A minibinder for a phage tail assembly protein

The target is a phage tail assembly protein from Gammaproteobacteria.

Target sequence: MAKDKGAVKVIEPVTLDTPIKRGDTEITQVYVKKPNSGSLRGTSLTDLMGMDVVGLMKVLPRITNPSLTEVEIQNMDPADLVQLGSELVGFLLPKSALPGYQED

Starting binder sequence: SRLRRRIYIEKYIMRIMAARLREALREEGPPPEELARLAAEVRAIARAYARRLERRLRGDKEAQRYVRRFRRAAERGDLEEMVEALRELLELA

Co-folded model of the target and the binder:
């Protein structure tokens, strides 16, 4: 049975509740890319799974598009930071742990 | 669905955070400042999740009741009920 190719086709961004200002423009949407082991360098998986801010400040600049700076992450709306961290955690979970793992 | 996936991830994170807080509560003499910080982190994460869920589920009165249960459980430190409310919300979604 073929996998549902349409379900994997589009990565949707996180829409920020509080846009991040960059000069005359604003960042309103942030894509979170799948990390690789290099993206996670210098961090603890246990701390990231627990939403440790220091770990998130190290990893999120490496995997966000547009790439957020550590200062922007430090100063952003905590609710938005939690959402970005949740996207990262989703990539760290084994496929079998997620709802709908069975081939559709 | 994307909603089911998101609720699952949120429940998973809350389970991890609850387990950390439970373990800290069972250990002899954890520093009170560290325990308070962990409890505040759990509450802050729960508030962020509840805020987003309330917006996404606006108009769904049954789902909103579970989100309020989740928020209230987190505020009173009822870690088992906190995770259970999200589990039940996931079943509804």
């Amino acid at each position: 049975m073929a996998k549902d190719k349409g379900a994997v086709k589009v990565i949707e961004p996180v829409t920020l509740d509080t846009p991040i200002k960059r000069g005359d423009t604003e960042i309103t949407q942030v894509y979170v890319k799948k990390p690789n082991s290099g993206s996670l360098r210098g961090t603890s998986l246990t701390d990231l799974m627990g939403m440790d801010v220091v770990g998130l400040m190290k990893v999120l600049p490496r995997i966000t598009n547009p790439s957020l700076t550590e200062v922007e992450i430090q100063n952003m709306d905590p609710a938005d930071l939690v959402q970005l961290g949740s996207e990262l955690v989703g990539f760290l979970l084994p496929k079998s742990a997620l709802p709908g793992y069975q081939e559709d | 669905s994307r909603l089911r996936r998101r609720i699952y991830i949120e429940k998973y994170i809350m389970r991890i955070m609850a387990a950390r807080l439970r373990e800290a509560l069972r250990e002899e003499g954890p520093p009170p400042e560290e325990l308070a910080r962990l409890a505040a982190e759990v509450r802050a994460i729960a508030r962020a999740y509840a805020r987003r869920l309330e917006r996404r589920l606006r108009g769904d009165k049954e789902a909103q009741r579970y989100v309020r249960r989740f928020r209230r459980a987190a505020e009173r430190g009822d870690l088992e009920e906190m995770v259970e409310a999200l589990r039940e919300l996931l079943e509804l979604a």

All structures and effects described here are computed predictions of the binding interface, not measurements.

The first step makes the binder substitutions E10R and R52Q. E10 grazes target Q83, while R52 forms salt bridges with target D17 and D80, hydrogen-bonds to the T15 backbone and lies against Q83. Set against the starting design, the variant is predicted to be a much weaker binder, and it is dropped. It has no reliable placement on the target, so neither substitution can be singled out.

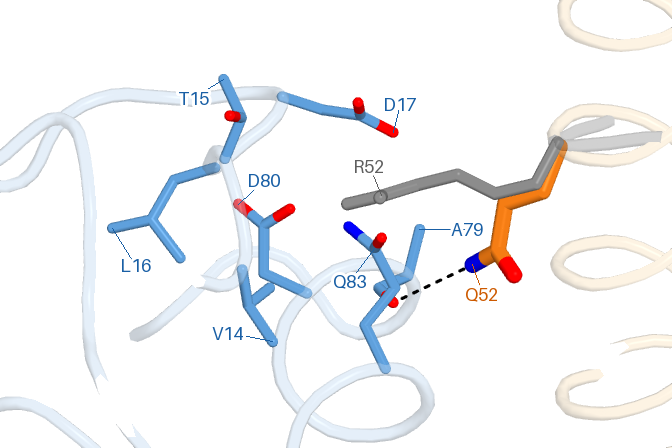
R52Q near target T15, D17, D80 and Q83, with the old side chain gray, the new one orange and target residues blue. Dashes in these pictures mark polar contacts in a single prediction; the discussion ignores those that don't recur across predictions.

The same binder positions next receive E10N and R52N. When these are introduced into the starting design, predicted binding is weakened, and the pose is again uncertain. Small neutral amides may offer too little in place of the lost charge pairing. The starting sequence remains the working design.

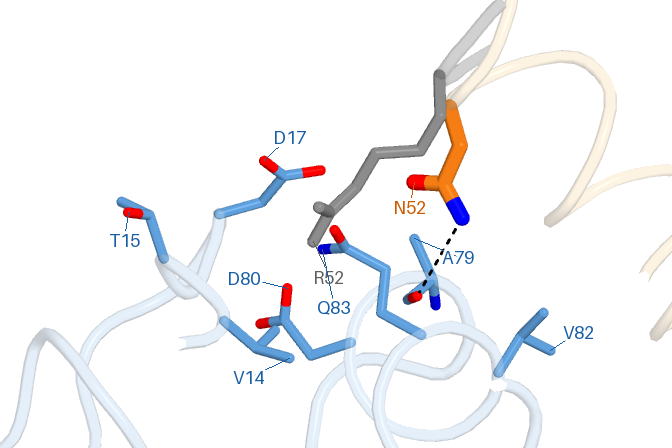
R52N near target T15, D17, D80 and Q83.

Y8F is then paired with E41N. Y8, on the binder's first helix, rests against target L93, A97, L98 and P99 and hydrogen-bonds to the A97 backbone; E41, on the second helix, has no lasting contact. Put simply, the pair makes the modelled binder stick more tightly, and it enters the working design. F8 keeps the nonpolar contacts without the hydrogen bond, suggesting that the ring is what this patch needs. N41 stays clear of the target, and binder R20 gains contact with target T46. The contacts do not clearly explain the gain.

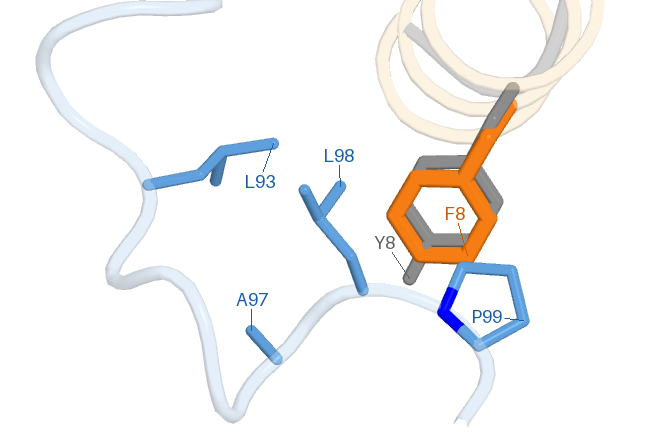
Y8F near target L93, A97, L98 and P99.

I45L and Y49L alter the second helix, where I45 meets target M51 and V82, and Y49 touches V82 and hydrogen-bonds to S86. Of the working design and the variant, the better predicted binder is by far the working design. The variant cannot be placed with confidence. Both new residues are hydrophobic, so shape may matter here as well as greasiness.

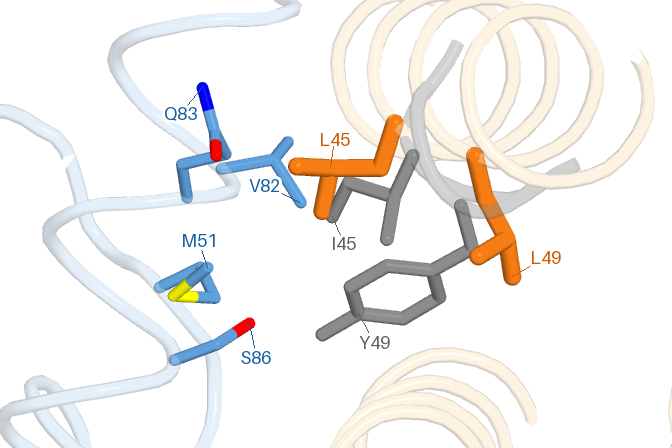
I45L and Y49L near target M51, V82 and S86.

The next step combines R5P, I13F and Y49T. R5 skims target G90, F91 and L98, I13 sits against M51, S86 and V89, and Y49 contacts V82 and S86. The variant's predicted affinity falls sharply, and it is discarded. No dependable pose emerges. Proline may disturb the first helix, or phenylalanine may crowd the space that isoleucine fills.

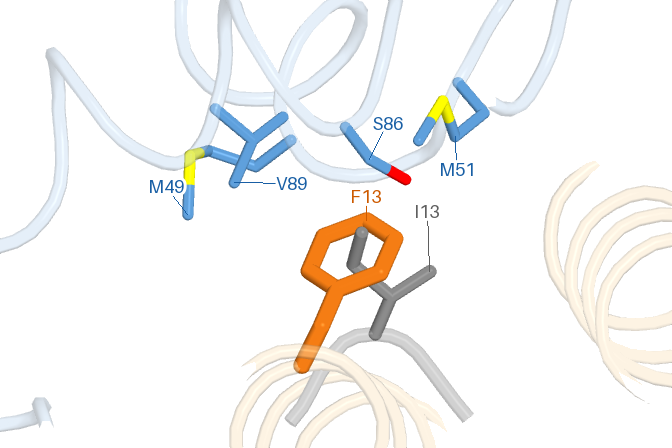
I13F near target M49, M51, S86 and V89.

S1E, R5K and R6I change the binder's N-terminal end. S1 is away from the target, R5 touches it lightly, and R6 forms a salt bridge with target E87. All told, the variant is expected to bind more weakly, and it is not kept. None of the new residues holds a contact. Binder R2 and R52 pair with E87 instead but lose their hydrogen bonds to the target backbone, apparently a poor exchange.

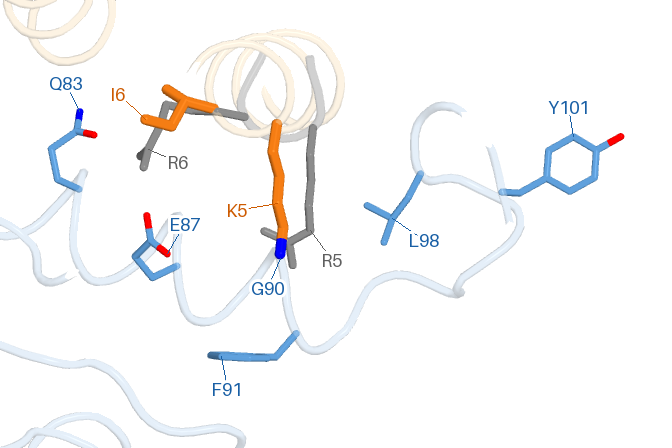
R5K and R6I near target Q83, E87, G90 and L98.

F8Y now comes with R20Q. F8 occupies the target patch from L93 to P99, and R20 lies against target T46 and hydrogen-bonds to its backbone. Compared with the working design, this variant is a weaker predicted binder and is set aside. Y8 recovers the A97 hydrogen bond, but Q20 only brushes T46 and G50, and binder R2 and R52 lose backbone hydrogen bonds. Glutamine's shorter reach is a plausible cause.

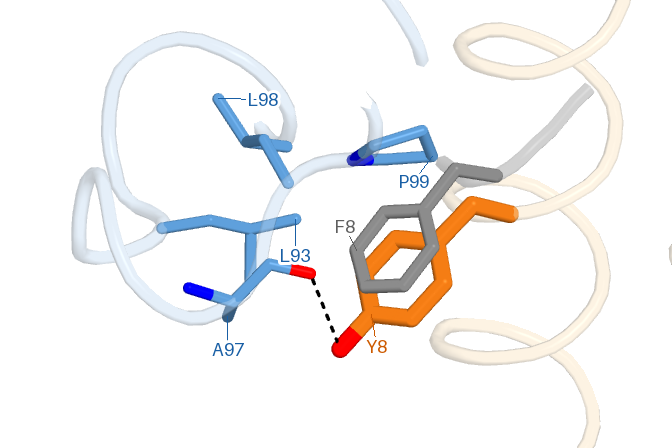
F8Y near target L93, A97, L98 and P99.

R4M, Y12W and R55Y follow. R4 grazes target P99, Y12 lies against target M49 and L93, and R55 forms a salt bridge with D17. With these introduced, computed binding is greatly weakened, and the working design stands. M4 and W12 keep their predecessors' partners, but Y55 makes no contact and binder R20 releases T46. The lost salt bridge may contribute, as may the bulk of tryptophan.

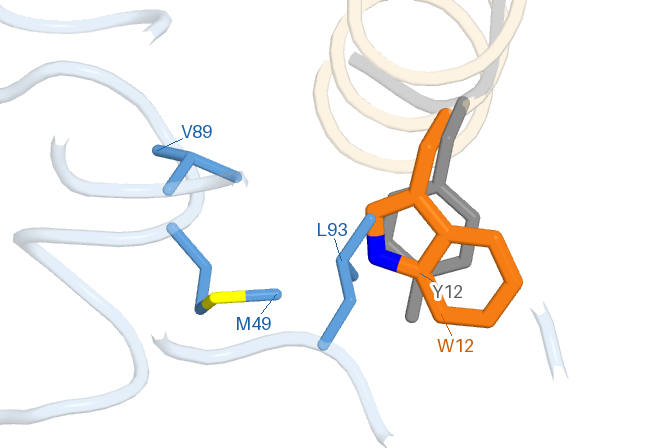
Y12W near target M49, V89 and L93.

The next substitutions are I16V, Y49M and R52Y. I16 touches target M49, binder Y49 contacts V82 and S86, and R52 engages T15, D17, D80 and Q83. Together they make the binder stick more tightly in the prediction, and all three are carried forward. V16 meets both M49 and G50 of the target, binder M49 only skims V82, and Y52 has no persistent partner. On the first helix, R6 gains contact with target S86, and I9 with V89 and L98, so that helix may seat better. The salt bridges of R52 are dispensable in this combination.

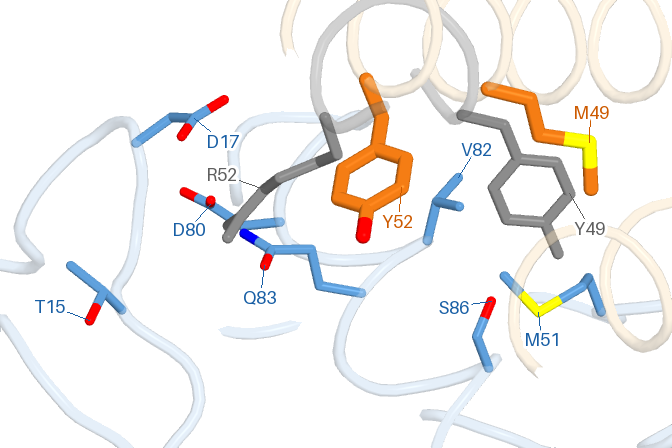
R52Y and Y49M near target D17, D80, V82 and S86.

F8Y is next joined by I9T. F8 covers its usual patch, and I9 nestles against target S86, V89, G90 and L98. Between the two designs, the prediction favors the working design. Y8 keeps the ring contacts, while T9 holds V89 and G90 and gains L93 but loses S86 and L98. Binder R51 also loses a salt bridge with target D77. A smaller, polar residue probably suits the largely nonpolar site at position 9 less well.

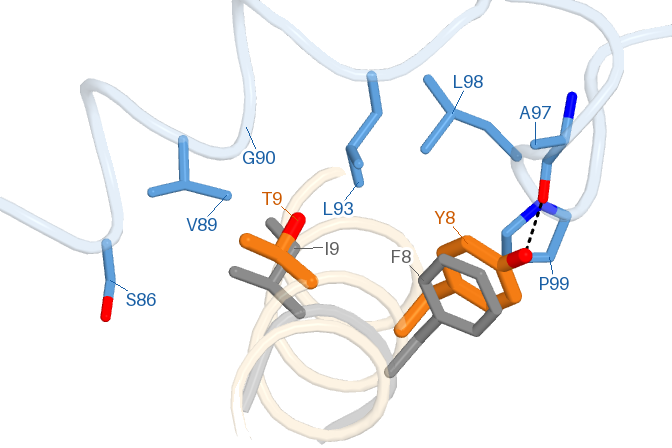
I9T and F8Y near target S86, V89, G90, L93 and L98.

R5M, R20I and R55K replace three arginines. R5 lightly touches the target around E87 and L98, R20 pairs with target D47, and R55 pairs with D17. Predicted affinity drops steeply, and the variant is left behind. Its pose is unresolved, but isoleucine cannot form a salt bridge and lysine has less reach than arginine, so anchoring to these acids may suffer.

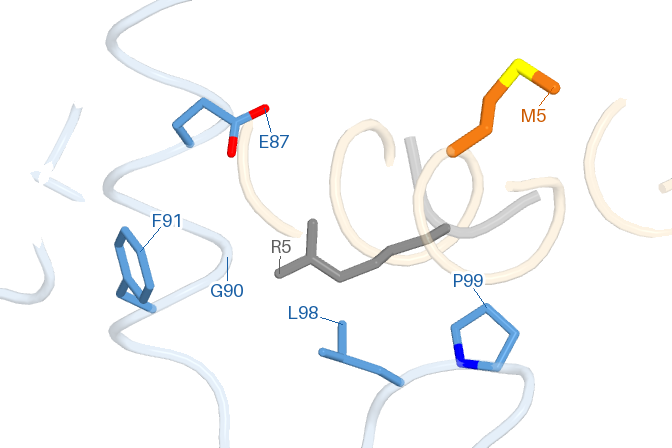
R5M, with the variant laid onto the earlier design's pose, near target E87, G90, F91, L98 and P99.

M17W is made alone, at a binder residue resting on target G50. Overall, the variant is predicted to bind far more weakly, and methionine stays. W17 keeps the G50 contact and even adds a hydrogen bond to its backbone, but binder I9 loses target L98. Glycine allows a close approach, and a rigid indole there may shift the whole helix.

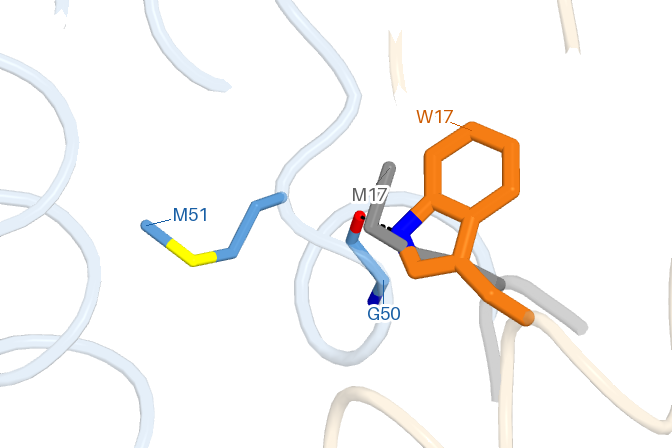
M17W near target G50 and M51.

R5Q and R51L remove two positive charges. R5 has only glancing contacts, whereas R51 forms salt bridges with target D17 and D77. Set beside the working design, the variant is a weaker binder in the model and is not adopted. Q5 just reaches P99, and L51 touches nothing steadily. Lost pairing with the target's aspartates is the likelier cause.

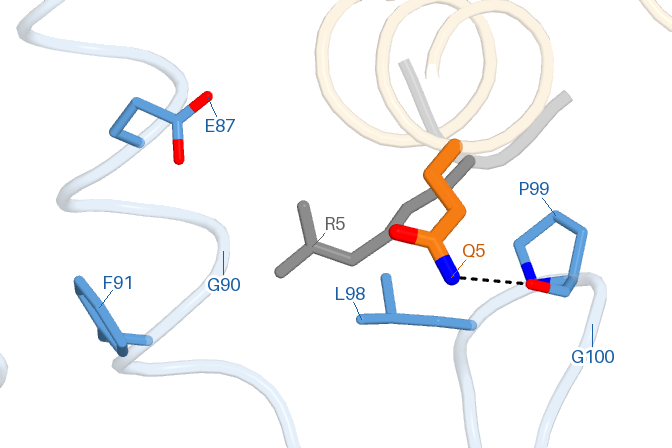
R5Q near target E87, G90, F91, L98 and P99.

R2E, V16T and I45T come next. R2 pairs with target E12, V16 meets target M49 and G50, and I45 contacts M51 and V82. When they are introduced, predicted binding is essentially unchanged, so the working design is retained. E2 leaves the interface, T16 keeps valine's contacts, and T45 holds only V82. Threonine's branched shape may make it an adequate stand-in at both sites, and the E12 salt bridge seems expendable.

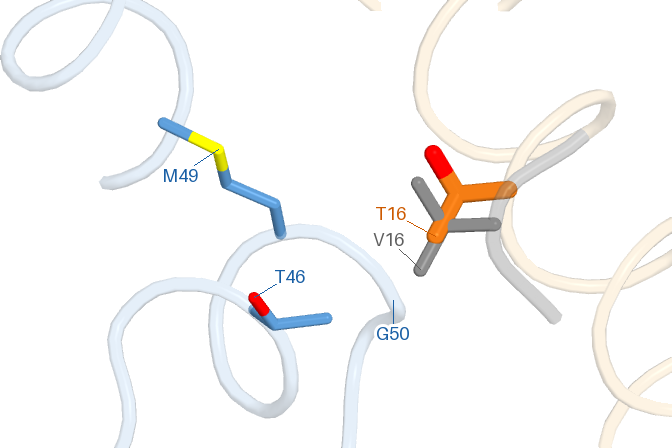
V16T near target T46, M49 and G50.

F8Y is now made by itself, on the ring lying against target L93, A97, L98 and P99. In short, the binder is expected to stick just as before, and F8 is kept. Y8 makes the same contacts plus the A97 hydrogen bond, which appears to add little. This suggests that R20Q and I9T account for the losses in the earlier pairings with F8Y.

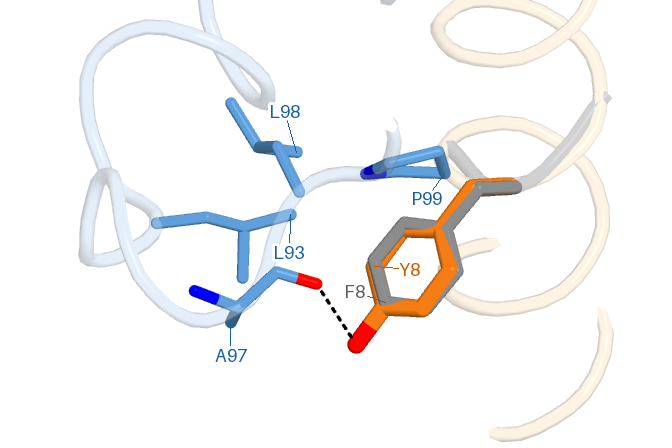
F8Y near target L93, A97, L98 and P99.

R6V and M49R affect both binder helices. R6 leans on target S86, and binder M49 grazes V82. Of the two designs, the working design is much the better predicted binder. The variant finds no settled position. Valine lacks arginine's reach and charge, and a charge beside nonpolar V82 may also be costly.

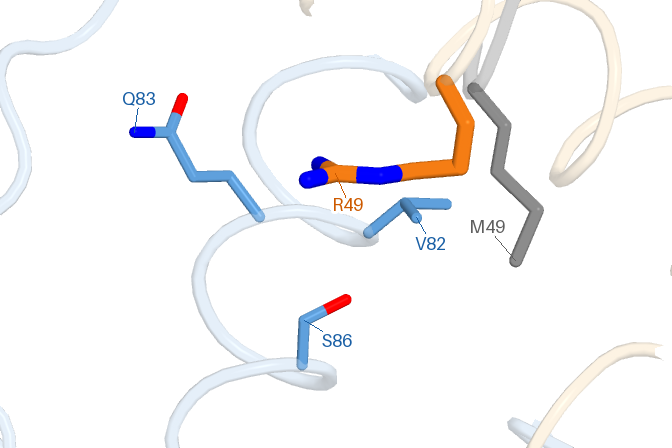
M49R near target V82, Q83 and S86.

E10M is another single substitution, at a binder glutamate that skirts target V82 and S86. Predicted affinity rises greatly, and the variant becomes the working design. M10 settles against V82, while binder R2 gains hydrogen bonds to the backbone of target E12 and P13, and R6 gains one to Q83. Some nonpolar contacts of F8, I45 and A48 lapse. Methionine probably helps by covering a hydrophobic residue where a carboxylate had no charged partner, which fits the poor showing of the variants with arginine or asparagine here.

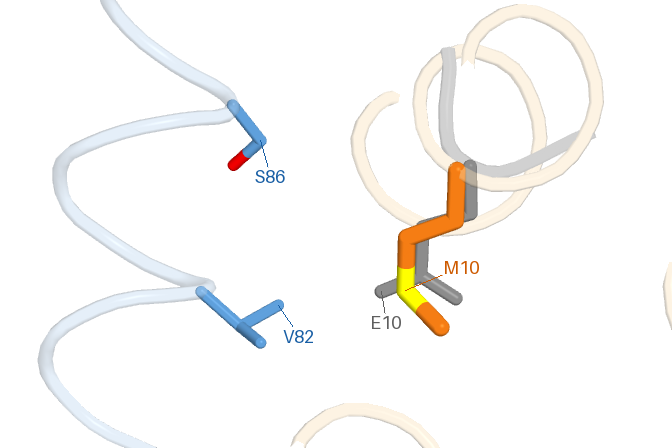
E10M near target V82 and S86.

A48G, R51K and R58P lie in and just beyond the second helix. A48 touches target P78, R51 pairs with D77 and rests on A79, and R58 has no steady contact. Predicted affinity is maintained, and the working design stays as it is. G48 and K51 only brush the target around P78 and A79, while binder R5 gains a salt bridge with E87. This edge may be tolerant, or the new pairing may offset the losses.

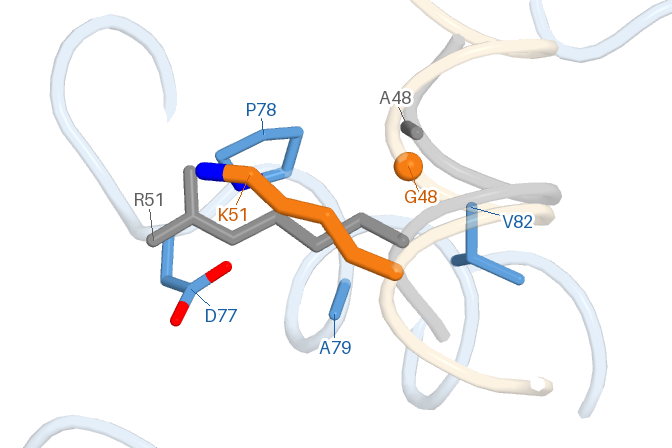
R51K and A48G near target D77, P78, A79 and V82.

R6L is combined with I45F. R6 now hydrogen-bonds to target Q83 and S86 and pairs with E87, and I45 touches M51. All told, the variant is computed to bind far more weakly and is not kept. L6 only grazes S86 and E87. F45 reaches both M51 and V82, but binder M10 loses V82. The likely costs are the missing polar network of R6 and a bulky ring displacing the methionine.

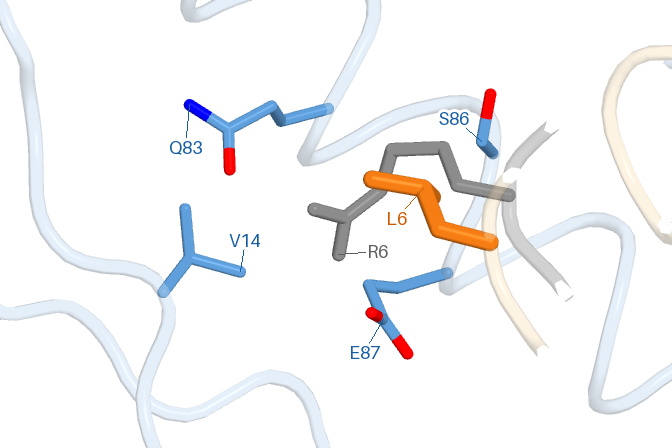
R6L near target Q83, S86 and E87.

The best design overall carries Y8F, E10M, I16V, E41N, Y49M and R52Y, and is predicted to bind far better than the starting design.

Final binder sequence: SRLRRRIFIMKYIMRVMAARLREALREEGPPPEELARLAANVRAIARAMARYLERRLRGDKEAQRYVRRFRRAAERGDLEEMVEALRELLELA

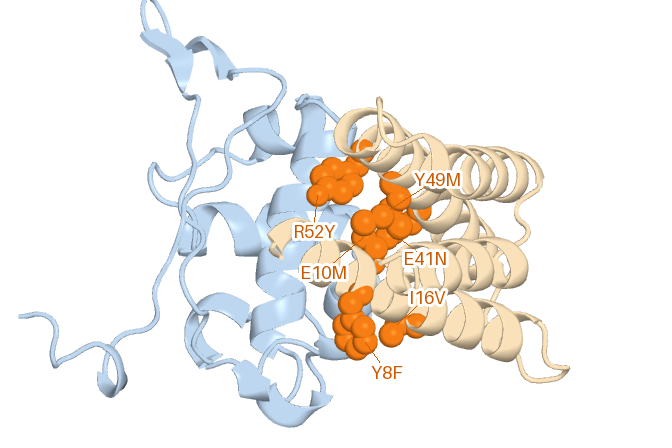
The final complex, with the target pale blue, the binder pale orange and the side chains that differ from the start as orange spheres.

The predictions favor a mainly nonpolar face on the binder's first helix. Position 8 takes phenylalanine or tyrosine against target A97, L98 and P99. I9, Y12 and I13 cover the surface formed by target M49, M51, S86, V89, G90 and L93, with a small branched residue at 16 and methionine at 17 beside target M49 and G50. The clearest single gain is methionine at 10 against target V82, which binder M49 and Y52 also touch in the final model. Nearby, binder N41 now hydrogen-bonds to the backbone of target M51 and V53.

Around this core, the predictions favor arginines facing the target's acids: R6 at E87, with hydrogen bonds to Q83 and S86, R20 at D47 and T46, and R55 at D17 and D77. These were changed only alongside other residues, but every variant lacking one fares worse. Positions 2, 48 and 51 appear more forgiving, although at 51 only the variant that keeps a positive charge holds its ground. The predictions disfavor tryptophan against target G50 and, less certainly, charged residues beside V82, a polar residue at 9, larger rings at 12, 13 or 45, and proline within the first helix.